# Shaping a minibinder against a Nocardioides TlpA protein

Our target is a TlpA disulfide reductase family protein from Nocardioides, or possibly one domain of it. The site we are looking at consists largely of loops, bordered by helices and a strand.

Here is the target sequence: MRVLPDLSLRCLTSQEEVRLRDLGGRAMVVNLWATWCGPCRAEMPMLQAAHDDLGGQVAFLGVGTKDPSTVAGPFLEEVGVRYPQVVDPAAELLRATQVPGLPVTLFLAPDGEIVDQHIGRLDRDTLDELVAKILEDAASRH

And here is our starting binder, 73 residues long: MTGNEVHREFRRAYDEFEALVRAHGLREPWRHPEARRVLLRLKELMRQLREHGFEHDRGNPDDSLLFRSVDRL

The two are predicted to dock like this:
């Protein structure tokens, strides 16, 4: 059974830290990205649009991999992504996935369990299917 | 194959590569026949991952031997 590692990552826009094991309460999409990743840049505007369409049903979290905030911030502005972000300067989350690159998108049930993982660029239809799956899975668990 | 299925095969092949490196003390795996065969498989799987809109983290030191070895093929 897959769960997020016991890591605390700093919020991009504040000094606050997020303990990854404390994420929960809503179904969640966690997107790992980096500024050097072309496929990440290609998908992220769609992720923002889906975030806007889904309203409060699903939380979105971005994880900026290895990039310093001085580079990550302008990149997010350029792609138009505004949902919450944390920074992972040592790529600890990416290492935990054992995936040798990006993007990686994790789909979490409200209890914090990783229900699904997507490796590579997402399109909107695939994102919608995976989100529906985590919402359906959440309903089954009561 | 989906990106997830390609990645699963990549992990399997990568584990085999690391086992060969360890078993034979390989410094230049691309010169060893069995390791070279696995490296050729890994190179193809990396290509398939890129077709799924994926970019390898070539700056990860944990994978330095893999990337150097594939580059020598």
């Amino acid at each position: 059974m897959r769960v997020l590692p016991d890591l605390s990552l700093r919020c991009l826009t504040s000094q606050e830290e997020v303990r990854l094991r404390d994420l929960g309460g809503r179904a969640m999409v966690v997107n790992l990205w980096a500024t050097w990743c072309g496929p990440c840049r290609a998908e992220m505007p769609m992720l923002q649009a889906a975030h806007d369409d889904l309203g409060g049903q699903v939380a979105f979290l971005g994880v900026g991999t290895k990039d310093p905030s001085t580079v990550a911030g302008p990149f997010l502005e350029e792609v138009g992504v505004r949902y919450p972000q944390v920074v992972d300067p040592a790529a600890e989350l990416l290492r935990a996935t054992q995936v040798p690159g990006l993007p990686v998108t994790l789909f979490l049930a409200p209890d914090g369990e990783i229900v699904d993982q997507h490796i590579g660029r997402l399109d909107r239809d695939t994102l919608d299917e995976l989100v529906a799956k985590i919402l359906e899975d959440a309903a089954s668990r009561h | 194959m989906t990106g997830n299925e390609v990645h699963r095969e990549f992990r399997r092949a990568y584990d085999e590569f690391e086992a060969l490196v360890r078993a034979h003390g390989l410094r230049e795996p691309w010169r060893h026949p069995e390791a070279r065969r696995v490296l050729l498989r890994l190179k193809e799987l990396m290509r398939q991952l890129r077709e799924h809109g994926f970019e390898h983290d070539r700056g990860n030191p944990d994978d330095s031997l893999l990337f150097r070895s594939v580059d020598r093929l």

Keep in mind that every structure and binding effect here is computed, and none is measured.

At the outset, the binder's first helix lies against target residues Gln98 to Pro100, Gln117 and Ile119. A binder loop runs across the target's Val99 to Leu102 and reaches its Trp36. Each variant edits the current lead, the best binder so far, and is compared with it.

## 1. p.Arg11Pro

We begin in the binder's first helix, where Arg11 only grazes the target's Gln98. With proline here, predicted affinity decreases sharply, so we keep the starting design.

Pro11 now lies against target Ile119, binder His7 shifts toward target Gln117 and His118, and binder Asn4 loses its hydrogen bonds. Proline lacks the amide hydrogen a helix needs, so it probably distorts this one.

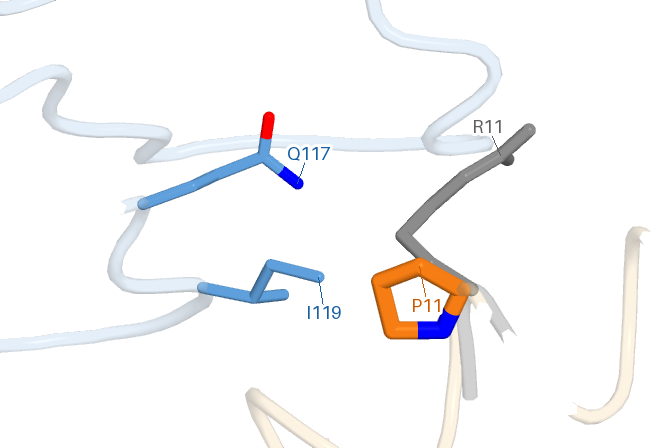
Here is p.Arg11Pro, the old binder overlaid on the new pose, with the old side chain gray, the new one orange, and target Gln117 and Ile119 blue. These views use one predicted model apiece and draw its polar contacts as dashes; the text follows the consensus of the predictions, so the two can differ.

## 2. p.Phe54Leu

In the binder's loop, Phe54 rests on the target's Val99 to Leu102, Ile119 and Gly120. Leucine ranks better, and this variant becomes the current lead.

Leu54 keeps those partners except Ile119, while binder Arg11 and Leu49 settle against target Gln98 and Pro100, respectively. Perhaps the smaller hydrophobic side chain lets this particular design seat more comfortably.

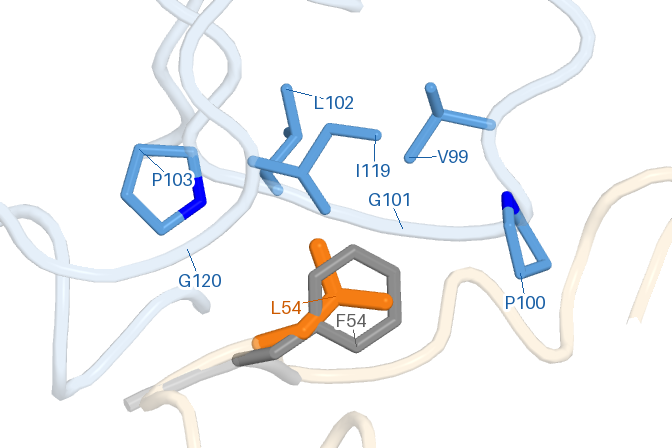
We see p.Phe54Leu beside target Val99 to Pro103, Ile119 and Gly120.

## 3. p.Arg11Glu/p.Leu54Phe

Binder Arg11 now leans on target Gln98, and binder Leu54 covers target Val99 to Leu102 and Gly120. Editing both is predicted to destabilize the complex severely, and the lead stands.

No reliable pose emerges, so we have no contacts to interpret. The charge reversal is a plausible culprit, but the variant also undoes the previous edit, and we cannot separate the two.

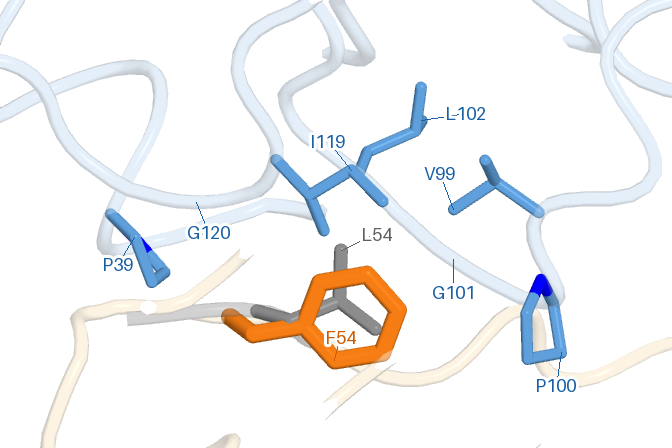
The p.Leu54Phe edit appears with target Pro39, Val99 to Leu102, Ile119 and Gly120.

## 4. p.Gly3Ser/p.His7Phe

In the first helix, Gly3 hardly reaches target Ile119. Binder His7 hydrogen-bonds to the target's Gln98 backbone and touches its Val99 and Ile119. Predicted affinity increases, and we carry both edits forward.

Binder Ser3 and Asn4 gain hydrogen bonds to the target's Ile119 backbone. Phe7 gives up histidine's hydrogen bond but spreads over target Gln98 to Pro100 and Ile119. Fuller contact along the helix may explain the gain, though neither edit can claim it alone.

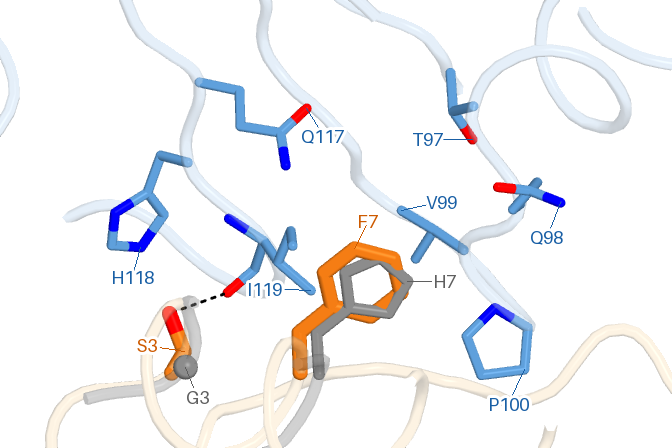
This view shows p.Gly3Ser/p.His7Phe with target Thr97 to Pro100 and Gln117 to Ile119.

## 5. p.Gly53Lys/p.Gly59Trp

Both glycines belong to the binder's loop. Gly53 makes a backbone hydrogen bond with target Arg121, and Gly59 brushes target Lys66. The variant ranks worse and is set aside.

Lys53 keeps that bond and meets target Pro39 and Arg121, but brings positive charges together. Trp59 adds little, and binder Asn4 loses its bond to target Ile119. Repulsion could be responsible, as could losing glycine's backbone freedom.

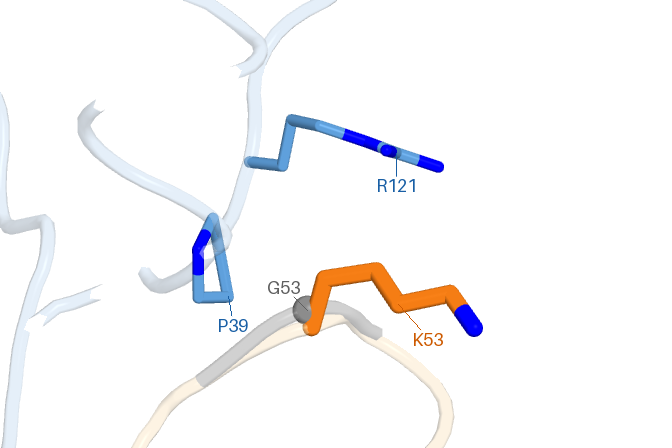
Target Pro39 and Arg121 are drawn around p.Gly53Lys.

## 6. p.Asp63Tyr

Further along the loop, Asp63 makes only glancing contact with target Pro100. Tyrosine is expected to enhance affinity, and it joins the current lead.

Tyr63 lies against target Gln98 and Pro100 and hydrogen-bonds to the Gln98 backbone, while binder Pro61 reaches target Arg95. Aromatic rings often sit well against proline, so tyrosine probably uses surface that the short aspartate leaves uncovered.

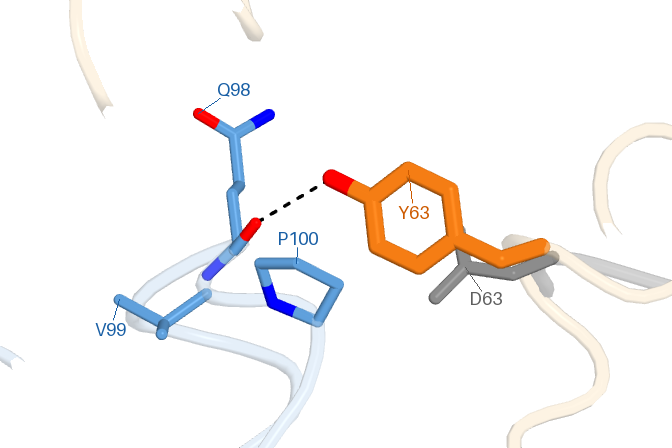
Here p.Asp63Tyr sits beside target Gln98, Val99 and Pro100.

## 7. p.Leu49Phe/p.Gly53Ala

Leu49, in the binder's second helix, now just skims target Pro100 and Ile119, while binder Gly53 has its backbone bond to target Arg121. Predicted affinity decreases, so neither edit stays.

Phe49 engages Pro100 and Ile119 more fully, and Ala53 adds packing against target Pro39 and Arg121, but binder Leu54 slips from Pro100 toward Ile119. Both variants replacing Gly53 rank worse, hinting that the loop prefers glycine, although each carries another edit.

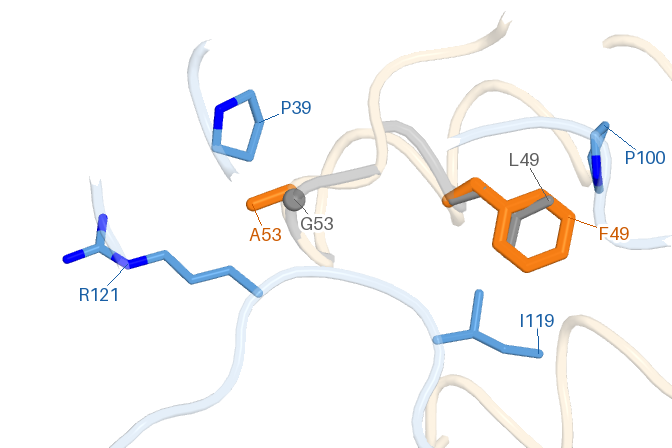
We see p.Leu49Phe/p.Gly53Ala with target Pro39, Pro100, Ile119 and Arg121.

## 8. p.Ser3Leu/p.Asp57Lys

Binder Ser3 touches target Ile119 and hydrogen-bonds to its backbone. In the loop, Asp57 rests on target Trp36, forms a salt bridge with target Lys66, and bonds backbone to backbone with target Pro100. Together, these edits are expected to reduce affinity, and we drop them.

Leu3 retains only the packing. Lys57 loses the salt bridge and backbone bond and scarcely reaches Trp36. Putting a positive charge where an acid pairs with Lys66 seems the likelier cause, though it isn't isolated.

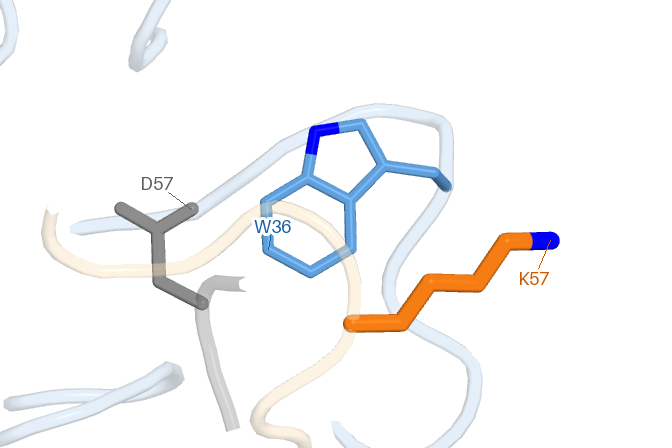
With the old binder overlaid on the new pose, p.Asp57Lys appears near target Trp36.

## 9. p.Leu54Phe

We return to binder Leu54, which lies over target Val99 to Leu102 and Gly120. Restoring phenylalanine alone leaves predicted affinity about level, so leucine stays.

The ring regains target Ile119, while binder Ser3 stops packing there. Leucine's earlier advantage apparently depends on its surroundings. This also casts more suspicion on p.Arg11Glu in variant 3, although the background differs.

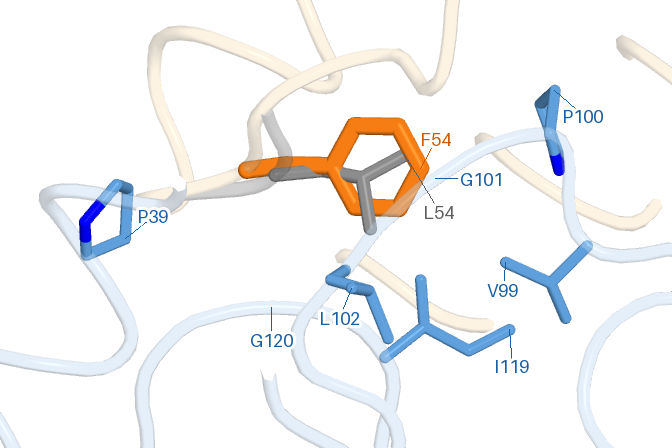
Target Pro39, Val99 to Leu102, Ile119 and Gly120 surround p.Leu54Phe.

## 10. p.Phe7Tyr/p.Leu54Met

Binder Phe7 covers target Gln98 to Pro100 and Ile119, and binder Leu54 covers target Val99 to Leu102 and Gly120. The variant ranks about even, and the lead is unchanged.

Tyr7 adds hydrogen bonds to the target backbone at Thr97 and Gln98, whereas Met54 holds only Pro100 and Gly101. A gain may cancel a loss, or both may matter little.

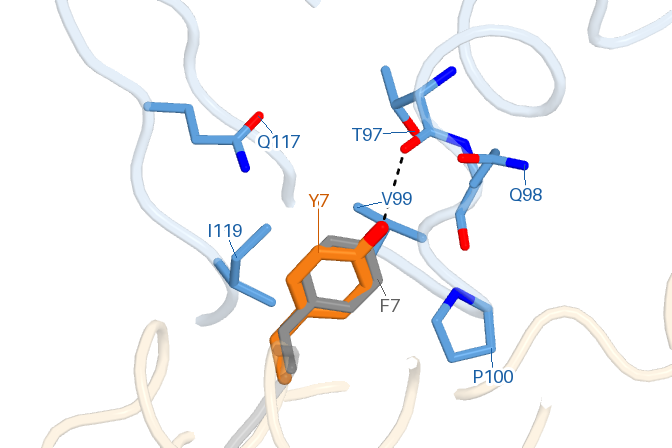
This is p.Phe7Tyr with target Thr97 to Pro100, Gln117 and Ile119.

## 11. p.Asn4Gln

From the first helix, Asn4 hydrogen-bonds to the target strand's backbone at Gln117 and Ile119. Lengthening it makes little difference to predicted affinity, and we keep asparagine.

Gln4 loses these bonds and hardly meets the strand. The contacts don't explain why that costs so little.

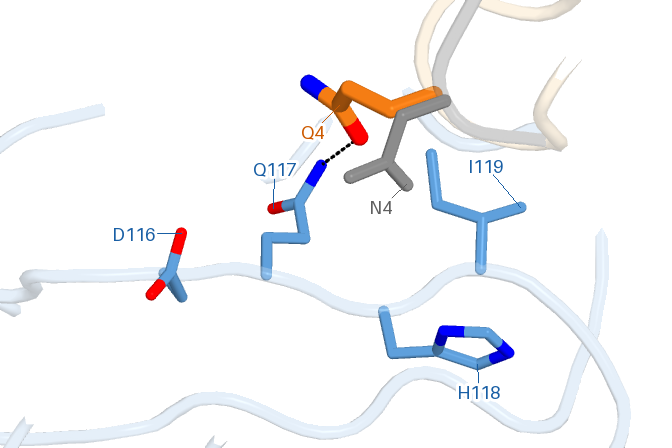
Here p.Asn4Gln faces target Asp116 to Ile119.

## 12. p.Glu55Gly

In the binder's loop, Glu55 touches the target's Trp36, Cys37 and Pro39, hydrogen-bonds to its Gly38 backbone, and pairs backbones with its Leu102. Without the side chain, the complex is predicted to be about as stable, and the lead remains.

Gly55 preserves the Leu102 bond, and binder Leu54 picks up target Ile119. The backbone may be what matters most at this position.

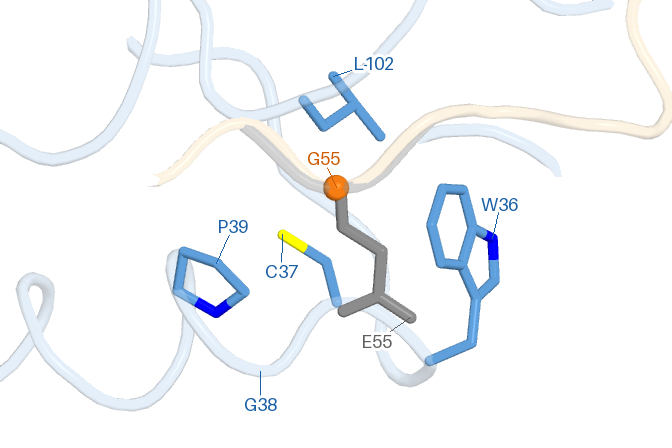
We see p.Glu55Gly beside target Trp36 to Pro39 and Leu102.

## 13. p.Leu49His

Back in the second helix, Leu49 sits at the fringe of target Pro100 and Ile119. Histidine ranks much the same and isn't adopted.

His49 meets Ile119, and binder Leu54 again trades Pro100 for Ile119. Since that shift is tolerated here, it probably doesn't explain variant 7 by itself.

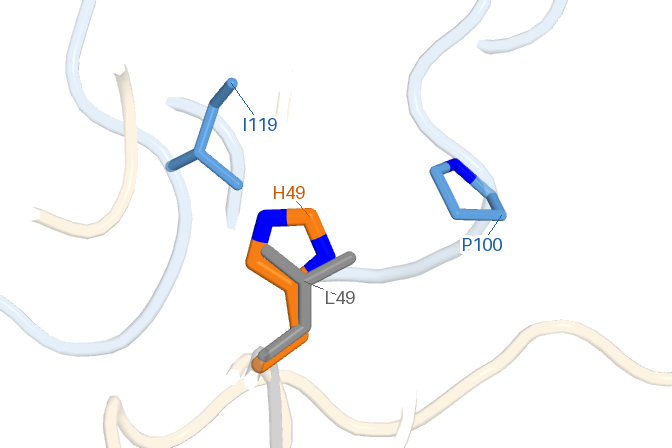
Target Pro100 and Ile119 are shown with p.Leu49His.

## 14. p.Ser3Pro

Binder Ser3 offers target Ile119 both packing and a hydrogen bond. With proline, predicted affinity holds roughly steady, so serine stays.

Pro3 keeps just the packing, suggesting that the bond is dispensable. Unlike position 11, this position is at the start of the helix, where proline usually fits easily.

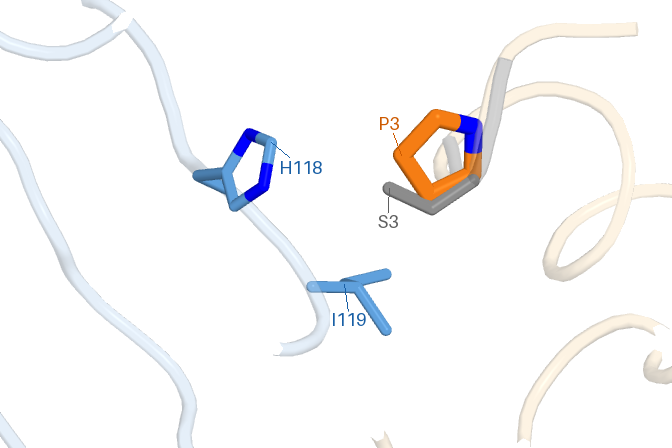
The p.Ser3Pro edit appears next to target His118 and Ile119.

## 15. p.Phe7Gln

Consider binder Phe7 again, with its ring against target Gln98 to Pro100 and Ile119. Glutamine is expected to leave affinity largely unchanged, and we retain phenylalanine.

Gln7 behaves like the original histidine, bonding to the Gln98 backbone and touching Val99 and Ile119, while binder Leu49 reaches Pro100. These contacts may compensate for the missing ring.

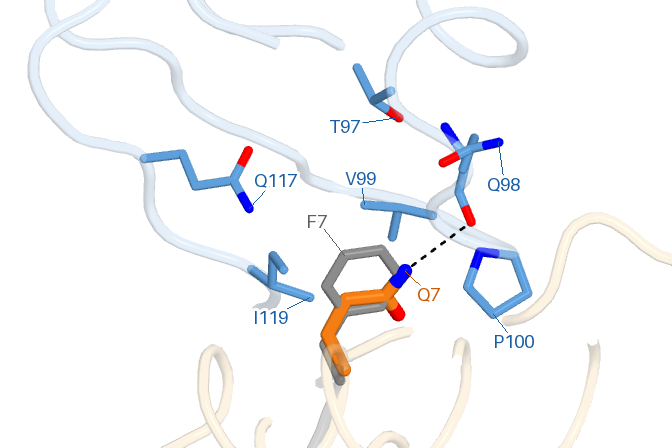
Here is p.Phe7Gln with target Thr97 to Pro100, Gln117 and Ile119.

## 16. p.Asn60Glu

In the binder's loop, Asn60 lightly brushes target Arg95 and Val99. The variant ranks alongside the current lead and doesn't replace it.

Glu60 forms a salt bridge with Arg95, whose packing partner switches from binder Pro61 to Asp62. Because Asp62 already pairs with that arginine, another acid may add little.

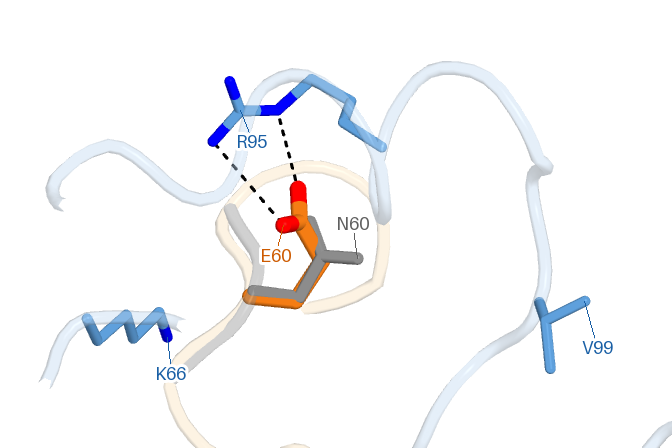
Target Lys66, Arg95 and Val99 are drawn with p.Asn60Glu.

## What this target wants from a binder

The best design overall is variant 6, which carries p.Gly3Ser/p.His7Phe/p.Phe54Leu/p.Asp63Tyr. It ranks far better than the start, and its interface is predicted with confidence.

Here is its sequence: MTSNEVFREFRRAYDEFEALVRAHGLREPWRHPEARRVLLRLKELMRQLREHGLEHDRGNPDYSLLFRSVDRL

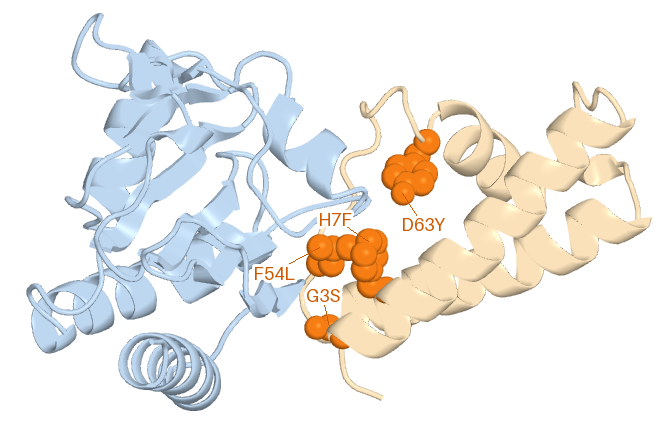
The whole final complex shows the target in pale blue, the binder in pale orange, and side chains that differ from the start as orange spheres.

So what should you take away? The predictions favor covering the target's Gln98 to Leu102 stretch and Ile119, chiefly from binder positions 7, 54 and 63. Tyrosine at 63 has direct support, since it improves the ranking alone. Position 54 suits a hydrophobic side chain, with leucine matching or beating phenylalanine. Phenylalanine at 7 and serine at 3 help as a pair, though glutamine at 7 or proline at 3 does about as well.

The modelled binder loop also holds on through backbone hydrogen bonds, from positions 52 and 53 to target Arg121, from 55 to target Leu102, and from 57 to target Pro100. Paired edits suggest keeping glycine at 53 and an acid at 57, and avoiding positive charges near target Arg121 and Lys66.

Finally, the predictions favor keeping binder Arg11, and argue against proline and probably glutamate there. Positions 4, 49, 55 and 60 each tolerate the edit tried alone, a reminder that gaining or losing a contact need not change predicted affinity.